# Tuning a minibinder against ribosomal silencing factor RsfS

The starting design is a helical minibinder of 94 residues that lays its fifth helix across the strands and a neighbouring helical stretch of its target, ribosomal silencing factor RsfS from Myxococcota. Nothing here was measured: all structures and effects on binding are a model's predictions.

Target sequence: MANQAEGARLKTESSSPSSQTPVVGRELALKIAEAALEKKATRIEIIDVRDKVDYTDYVVVMSGRSDRQVAAIAGGVEEDLKHKYGARCSGVEGLPQGNWVLLDFGDVVVHIFHQDTRGYYDLEALWLDADRVEFEGQQANEGFVFP

Starting binder sequence: SREEYLKKLKDILKEYGEVVEPTDTPYEIRNKIAELVLDSEDALKAFDKLLEKVSKESEEGKKVYEIYQEKKGRGELSKDVIRFIAFLIILVLN

In silico complex, binder last:
Amino acid sequence: MANQAEGARLKTESSSPSSQTPVVGRELALKIAEAALEKKATRIEIIDVRDKVDYTDYVVVMSGRSDRQVAAIAGGVEEDLKHKYGARCSGVEGLPQGNWVLLDFGDVVVHIFHQDTRGYYDLEALWLDADRVEFEGQQANEGFVFP
Amino acid sequence: SREEYLKKLKDILKEYGEVVEPTDTPYEIRNKIAELVLDSEDALKAFDKLLEKVSKESEEGKKVYEIYQEKKGRGELSKDVIRFIAFLIILVLN
Repeated sequence: MANQAEGARLKTESSSPSSQTPVVGRELALKIAEAALEKKATRIEIIDVRDKVDYTDYVVVMSGRSDRQVAAIAGGVEEDLKHKYGARCSGVEGLPQGNWVLLDFGDVVVHIFHQDTRGYYDLEALWLDADRVEFEGQQANEGFVFP
Repeated sequence: SREEYLKKLKDILKEYGEVVEPTDTPYEIRNKIAELVLDSEDALKAFDKLLEKVSKESEEGKKVYEIYQEKKGRGELSKDVIRFIAFLIILVLN
């Protein structure tokens, strides 16, 4: 990894990666959604924010049905990404409460809401005009029948 | 500027007696702000003024201020709401 300092993934290149190319960017967002589907998260959206903010490249928003499920989804996503891809969070917030959890993977920031509080915060309304990324299995967990 | 809003949050903390450590991350600053503004009317006023300035700088900042004003007008400012609003400031502003 040519890499360097935190927050500076400016293509820098030259690198000596340790074992493999890291999963980053859009691919990272897709792997996060896949892990979340396996943990039964619902209403998963991947939002491309590369032309909207500098803080991250993708925002992934999802819901759990209870505070305990929100915590389980967060732990499952974090563990899966670490074990399968060596991807680690640099920040985790909202535990143990499980009302709104944030996982910061750098290129991707994940928001996991209790289903009853997601509309109260309405986070995705900030980016109604941003592109959504389609992903495999998207329809299986969107509430049984699409509204 | 965006770094300036994080600095203004730190200044509010310091003015009203909260310790700001050099190692505090933006996440820790947001949590400290959420605790402070619910306990101090003067800190809440300073936070409100910051959000008003944010609202004039972008469409996203305007939406953040509208969310905040709606919750405030309903009497629904809570620690979680303030933490969420402060997170939106950091996310919107980079």

Along helix 5, the binder's Val81, Phe84, Phe87 and Leu91 cover a largely aromatic and aliphatic target surface: Tyr55, Trp100, Leu102, His111, Tyr120, Tyr121 and Leu123. Around them, binder Arg30 and Arg83 form salt bridges with target Glu93, Lys71 and Glu76 hydrogen-bond to target Tyr120, and Lys63 rests on target Leu126.

Every mutation is in the binder. Each mutant is made from, and compared with, the best design so far, called the parent.

## 1. Phe87Gln

Phe87, in helix 5, lies against target Trp100, Leu102 and His111. With glutamine here, predicted binding is essentially unchanged, and the parent is kept. Gln87 still meets Trp100 and Leu102 but no longer His111, suggesting that a polar side chain of similar reach can cover enough of this patch.

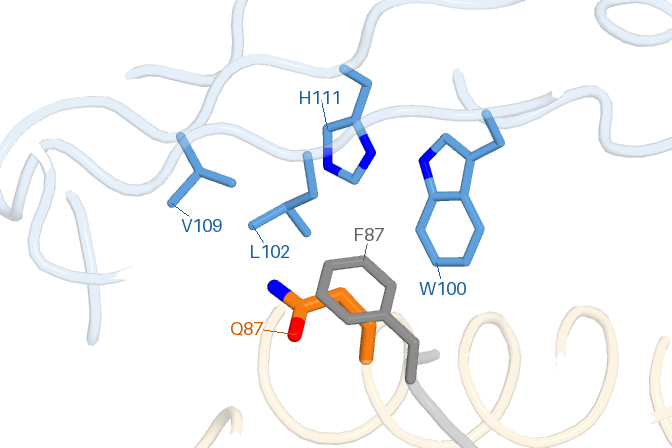
Phe87Gln beside target Trp100, Leu102, Val109 and His111, with the old side chain gray, the new one orange and target residues blue. In every panel, a dashed line is a polar contact in that particular model; the text goes by what most predictions agree on, which may be fewer bonds.

## 2. Asp80Lys

Asp80, early in helix 5, only grazes target Asn99 and Tyr121. The mutant is predicted to bind worse, and the model cannot place it reliably. Such light contacts do not explain the loss, though aspartate may help stabilize the start of the helix.

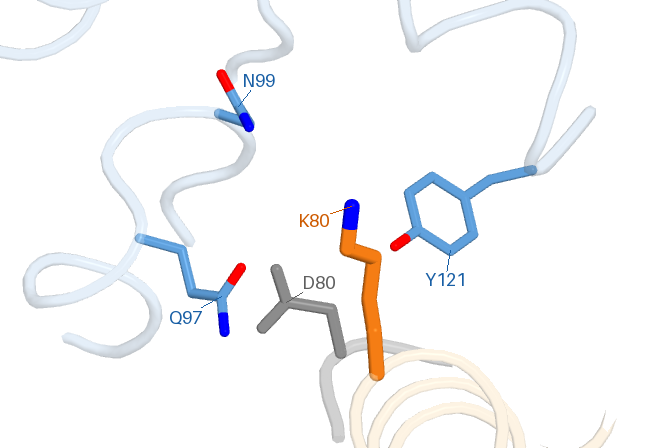
Asp80Lys near target Gln97, Asn99 and Tyr121.

## 3. Lys63Arg + Val92Gln

Lys63, in helix 4, leans on target Leu126, while Val92, in helix 5, brushes target Val53 and Leu126. Predicted affinity decreases, and no dependable binding mode emerges. A broader charged tip or a new amide could sit poorly beside these nonpolar residues, but their effects cannot be separated.

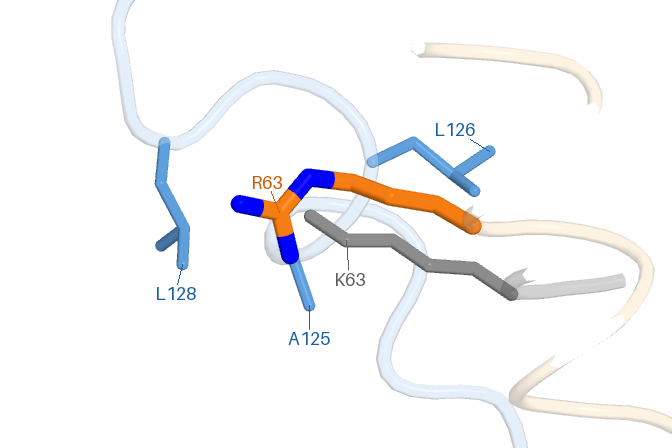
Lys63Arg with target Ala125, Leu126 and Leu128.

## 4. Arg30Tyr + Phe84Leu

Arg30, in helix 2, pairs with target Glu93, and Phe84, in helix 5, nestles among target Trp100, Tyr121 and Leu123. By the model, this mutant is less likely to bind, and its position on the target is uncertain. Tyrosine cannot form the salt bridge and leucine lacks a flat ring to set against aromatic neighbours, so either could be responsible.

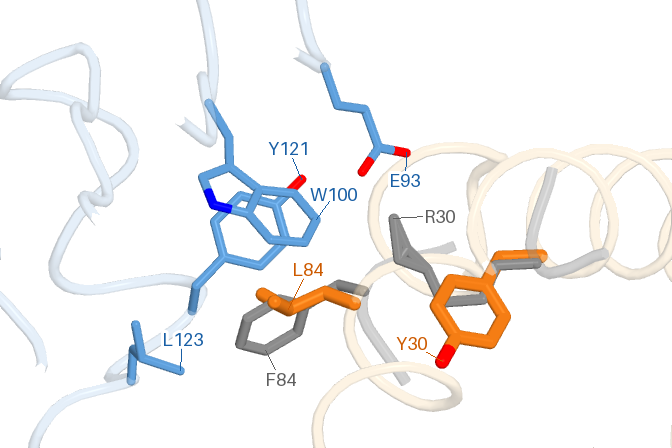
Phe84Leu and Arg30Tyr laid onto the parent's pose, with target Glu93, Trp100, Tyr121 and Leu123.

## 5. Glu76Leu + Phe84Val

Glu76, in the loop before helix 5, hydrogen-bonds to target Tyr120, while Phe84 fills the space by target Trp100, Tyr121 and Leu123. Predicted binding is reduced, with no trustworthy structure to inspect. Leucine's side chain cannot hydrogen-bond, and valine is small and less suited to helices, so both sites may suffer.

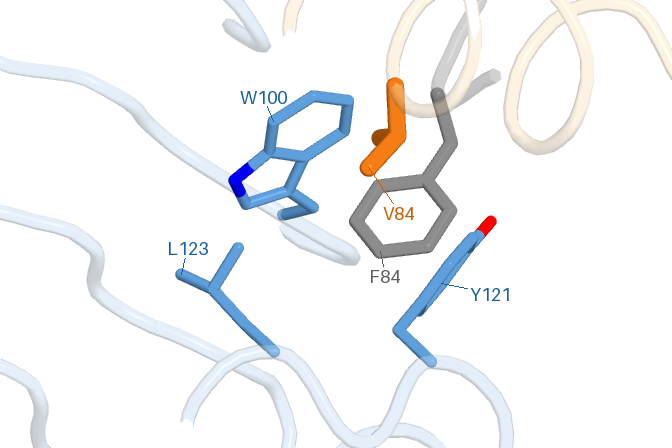
Phe84Val laid onto the parent's pose, with target Trp100, Tyr121 and Leu123.

## 6. Lys63Met + Glu76Pro

In the parent, Lys63 touches target Leu126 and Glu76 bonds to target Tyr120. The pair of mutations is predicted to destabilize the complex, and the model settles on no clear arrangement. Methionine keeps a long nonpolar chain but drops the charge, while proline removes hydrogen-bonding groups and may reshape the loop.

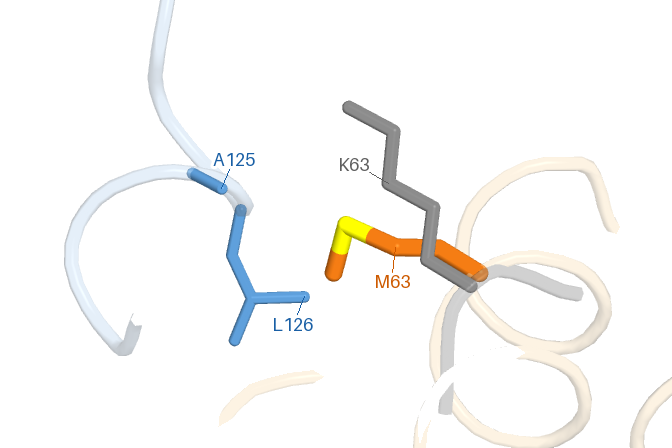
Lys63Met laid onto the parent's pose, beside target Ala125 and Leu126.

## 7. Lys63Met + Glu76Lys

The same contacts with target Leu126 and Tyr120 are in play, now with a charge reversal in the loop. This mutant is also predicted to bind worse and cannot be placed with confidence. Proline's rigidity therefore cannot explain both results; the shared Lys63Met or the loss of Glu76 might.

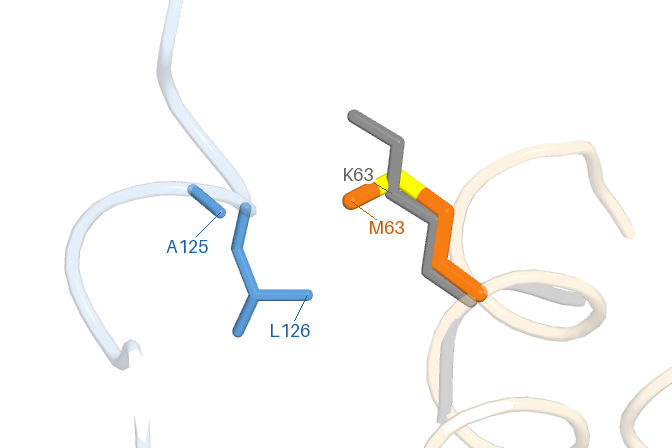
Lys63Met from this mutant, overlaid on the parent's pose near target Ala125 and Leu126.

## 8. Ile90Leu

Ile90, late in helix 5, has no lasting contact with the target. Predicted affinity increases, and the mutant becomes the parent. Leu90 only skims target Tyr55, which seems too little to explain the gain. Leucine generally suits a helix better than beta-branched isoleucine, so it may steady the main binding helix.

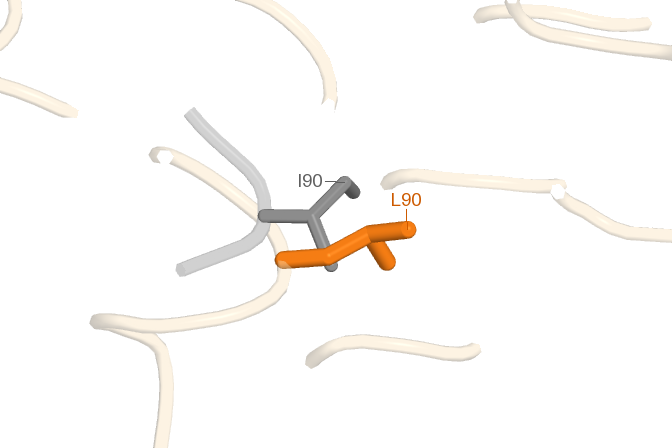
Ile90Leu, with no target residue close enough to be drawn.

## 9. Glu3Arg + Leu91Lys

Glu3, in helix 1, makes no regular target contact, whereas Leu91 sits against target Tyr55 and Trp127 in the new parent. Predicted binding is sharply reduced, and no reliable complex forms in the model. Burying a charge between aromatic rings is the likelier cause, although Glu3Arg may contribute.

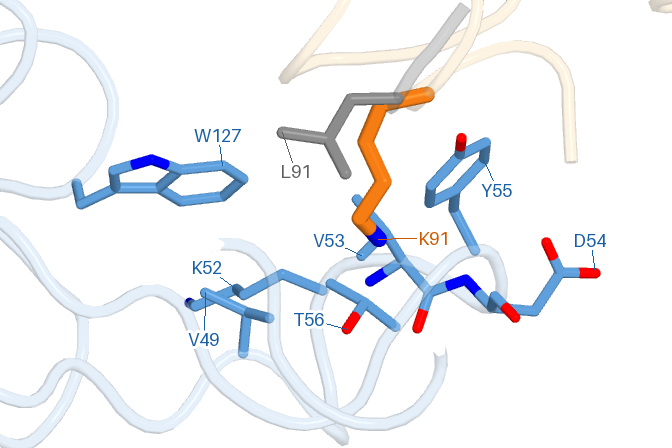
Leu91Lys laid onto the parent's pose, among target residues including Val53, Tyr55 and Trp127.

## 10. Tyr27Asn + Asp80Ser

Tyr27, in helix 2, rests on target Glu93, and Asp80 lightly touches target Asn99, Trp100 and Tyr121. The model rates this mutant less likely to bind. It docks differently, with Asn27 against target Tyr55 and Ser80 hydrogen-bonding to target Glu93 and touching target Leu102. These new contacts apparently do not make up for leaving the parent's arrangement.

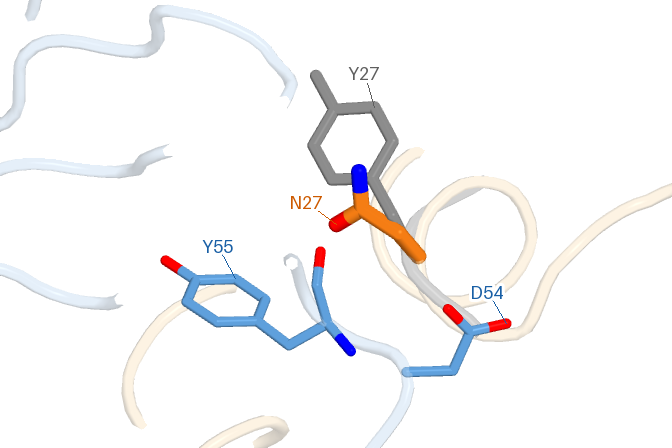
Tyr27Asn near target Asp54 and Tyr55, with the parent laid onto the mutant's pose.

## 11. Val64Arg + Asn94Asp

Val64, in helix 4, presses on target Leu126, and the terminal Asn94 just reaches target Val53 and Asp54. Predicted affinity decreases steeply, leaving the binding mode unresolved. Arginine may be too large and polar for valine's place, and Asp94 may repel target Asp54.

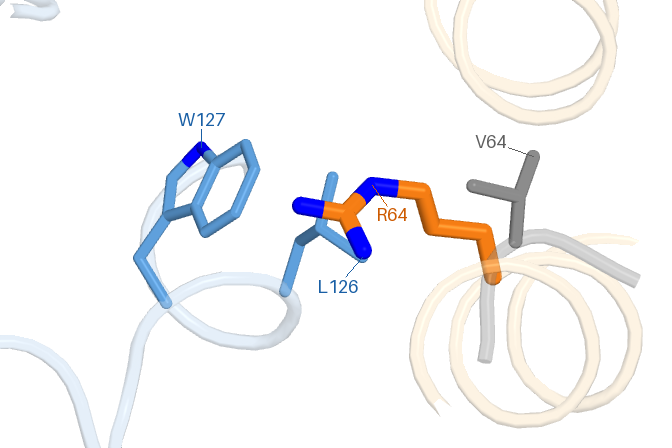
Val64Arg laid onto the parent's pose, with target Leu126 and Trp127.

## 12. Lys71Leu + Leu91His

Lys71, in helix 4, lies along target Tyr120 and hydrogen-bonds to its backbone, while Leu91 meets target Tyr55 and Trp127. Together the mutations are predicted to destabilize the complex. The binder shifts: Leu71 loses hold of the target, His91 keeps only Tyr55, and binder Glu76 and Val81 lose contacts with Tyr120. Both ends of the interface seem to loosen, and neither mutation can be singled out.

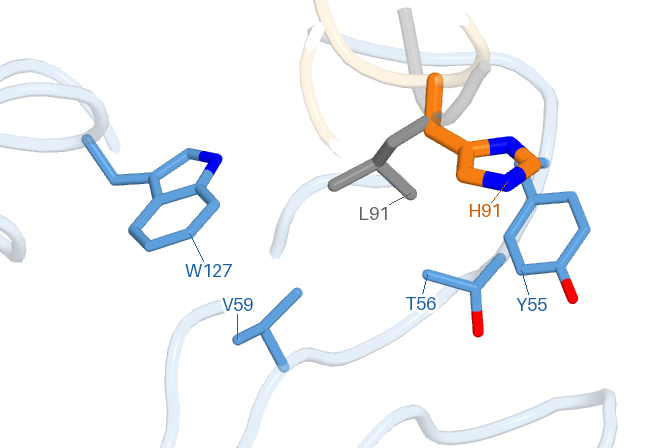
Leu91His with target Tyr55, Thr56, Val59 and Trp127.

## 13. Lys63His + Leu91Ile

Lys63 contacts target Leu126, and Leu91 contacts target Tyr55 and Trp127. The mutant is predicted to bind far worse, with no convincing placement. Isoleucine is as nonpolar as leucine, so shape may matter at position 91. However, every mutant that replaces Lys63 has also fared worse, and histidine could be the cause.

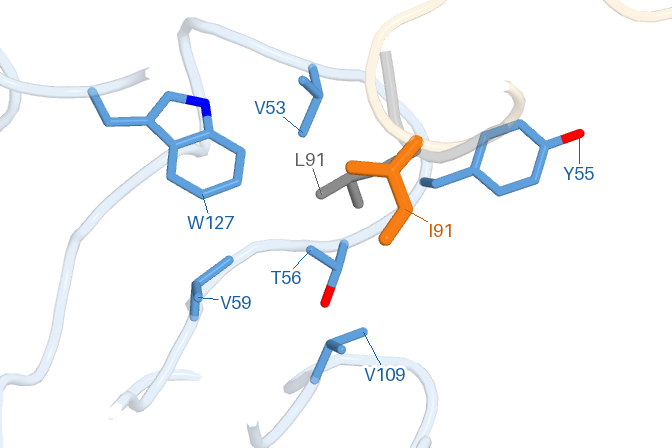
Leu91Ile among target residues including Val53, Tyr55, Val109 and Trp127.

## 14. Lys79Glu + Val81Met

At the start of helix 5, Lys79 makes no sustained target contact and Val81 touches target Tyr120. Predicted binding is greatly improved, and both mutations join Ile90Leu in the parent.

Met81 spans target Tyr120 and Tyr121, and binder Leu88 now meets target Leu123, although Glu76 no longer rests against Tyr120. Methionine's long, flexible chain plausibly fits the two rings better than valine does. Glu79 stays off the target but may stabilize the helix's amino-terminal end, where negative charge is favorable. The gain belongs to the pair.

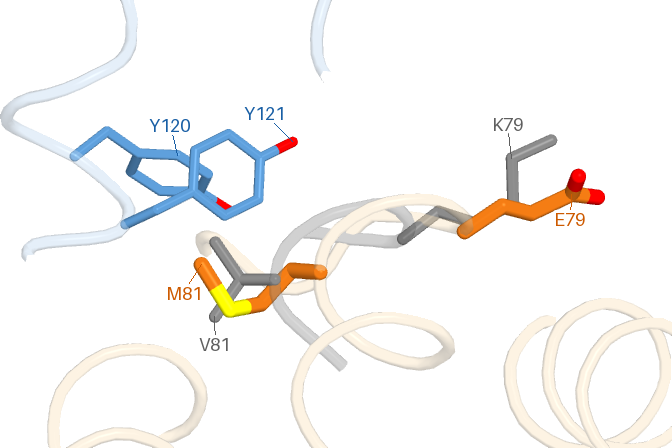
Val81Met and Lys79Glu with target Tyr120 and Tyr121.

## 15. Phe87Trp

In this parent, Phe87 touches target Tyr55, Leu102, Val109 and His111. With tryptophan, predicted affinity decreases. Trp87 keeps all but Tyr55, while binder Arg83 parts from target Trp100 and binder Leu88 from target Leu123. Since glutamine is tolerated in the starting design, the likely problem is bulk that nudges helix 5 out of place.

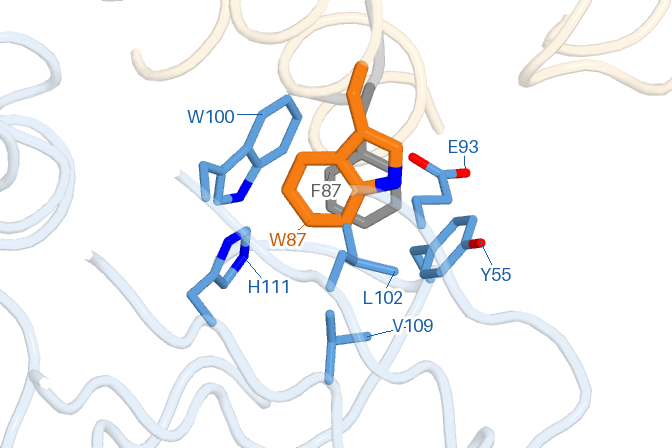
Phe87Trp with target Tyr55, Glu93, Trp100, Leu102, Val109 and His111.

## 16. Tyr5Lys + Glu35Lys

Neither Tyr5, in helix 1, nor Glu35, in helix 2, consistently touches the target. The mutant is predicted to bind better and becomes the parent.

Lys5 forms a salt bridge with target Asp54. Binder Arg2 gives up that partner, pairs with target Asp104 and hydrogen-bonds to the backbone of target Tyr55 and Gly106. Contacts of Arg83 with target Trp100 and of Phe87 with target Val109 are lost. The wider polar network probably outweighs these losses, though Lys35, still without a partner, could add long-range attraction to this acidic target.

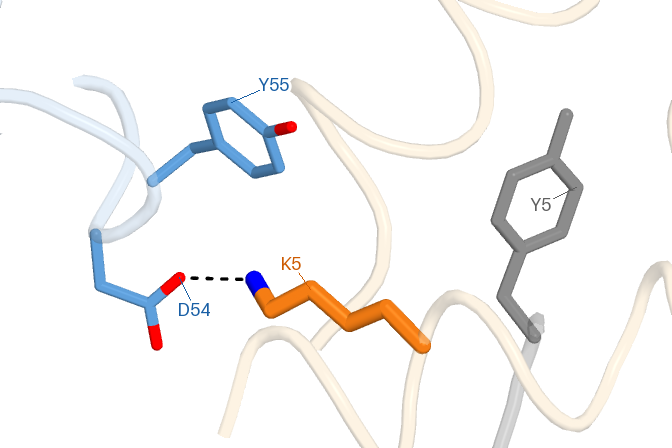
Tyr5Lys beside target Asp54 and Tyr55, with the previous parent laid onto the mutant's pose.

## 17. Glu60Leu + Met81Ile

Glu60, in helix 4, lies against target Lys52, and Met81 covers target Tyr120 and Tyr121. Predicted binding stays about level, so neither mutation is carried forward. Leu60 keeps Lys52 and adds target Leu126 and Trp127, but binder Val64 loses Leu126. Ile81 retains both tyrosines. The packing appears to be redistributed without net benefit.

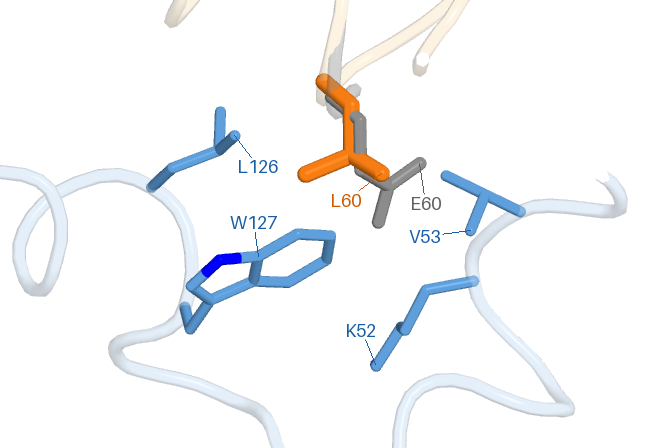
Glu60Leu with target Lys52, Val53, Leu126 and Trp127.

## 18. Arg2Lys

Arg2, in helix 1, rests on target Tyr55, pairs with target Asp104 and bonds to the target backbone at Tyr55 and Gly106. Predicted affinity hardly moves, and the parent is retained. Lys2 keeps the packing and salt bridge but not the backbone bonds, while binder Val92 gains contact with target Val53. A long, positive side chain seems sufficient here.

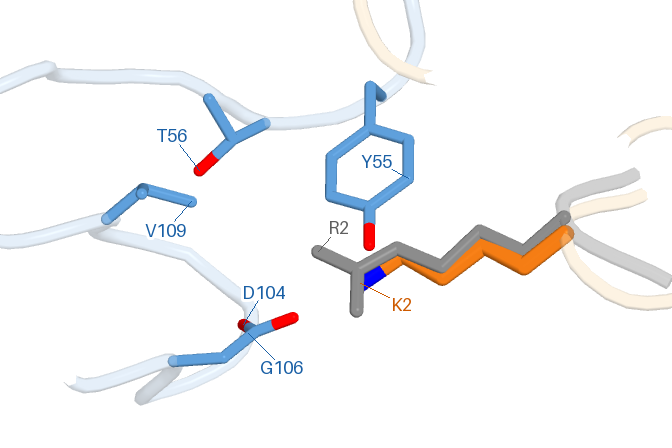
Arg2Lys with target Tyr55, Thr56, Asp104, Gly106 and Val109.

## The resulting design and what RsfS asks of a binder

The best design is mutant 16, which carries Tyr5Lys + Glu35Lys + Lys79Glu + Val81Met + Ile90Leu. It is predicted to bind far better than the starting design, and its interface is modelled with confidence.

Final binder sequence: SREEKLKKLKDILKEYGEVVEPTDTPYEIRNKIAKLVLDSEDALKAFDKLLEKVSKESEEGKKVYEIYQEKKGRGELSEDMIRFIAFLILLVLN

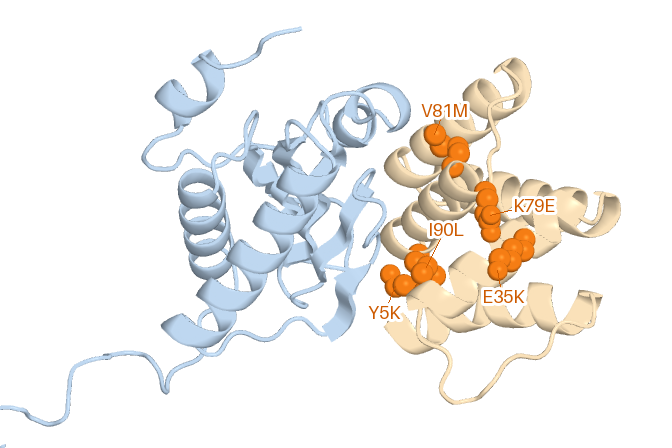
The whole final complex, with the target pale blue, the binder pale orange and side chains that differ from the start as orange spheres.

The predictions favor a nonpolar face on helix 5 as the core of the interface. Binder position 81 suits a side chain that reaches both target Tyr120 and Tyr121, as methionine and isoleucine do. Phe84 supplies a ring for target Trp100, Tyr121 and Leu123, and Leu91 fits target Tyr55 and Trp127. Position 87 accepts phenylalanine or, in the starting design, glutamine, and leucine is preferred to isoleucine at 90.

Around that core, they favor long, positive side chains facing the target's acids: binder positions 2, 5, 30 and 63 pair with target Asp104, Asp54, Glu93 and Asp129, respectively. Binder Lys63 and Val64 cover target Leu126, while Lys71, Glu76 and Ser78 hydrogen-bond to target Tyr120.

The predictions argue most directly against lysine at binder position 80 and tryptophan at 87. They also discourage putting charge at 64 or 91, shrinking Phe84, and replacing Lys63, Lys71, Glu76 or Leu91, though that evidence comes from paired mutations. Overall, they favor a closely fitted nonpolar helix, acidic residues at its start, and a rim of positive charges that meet the target's carboxylates.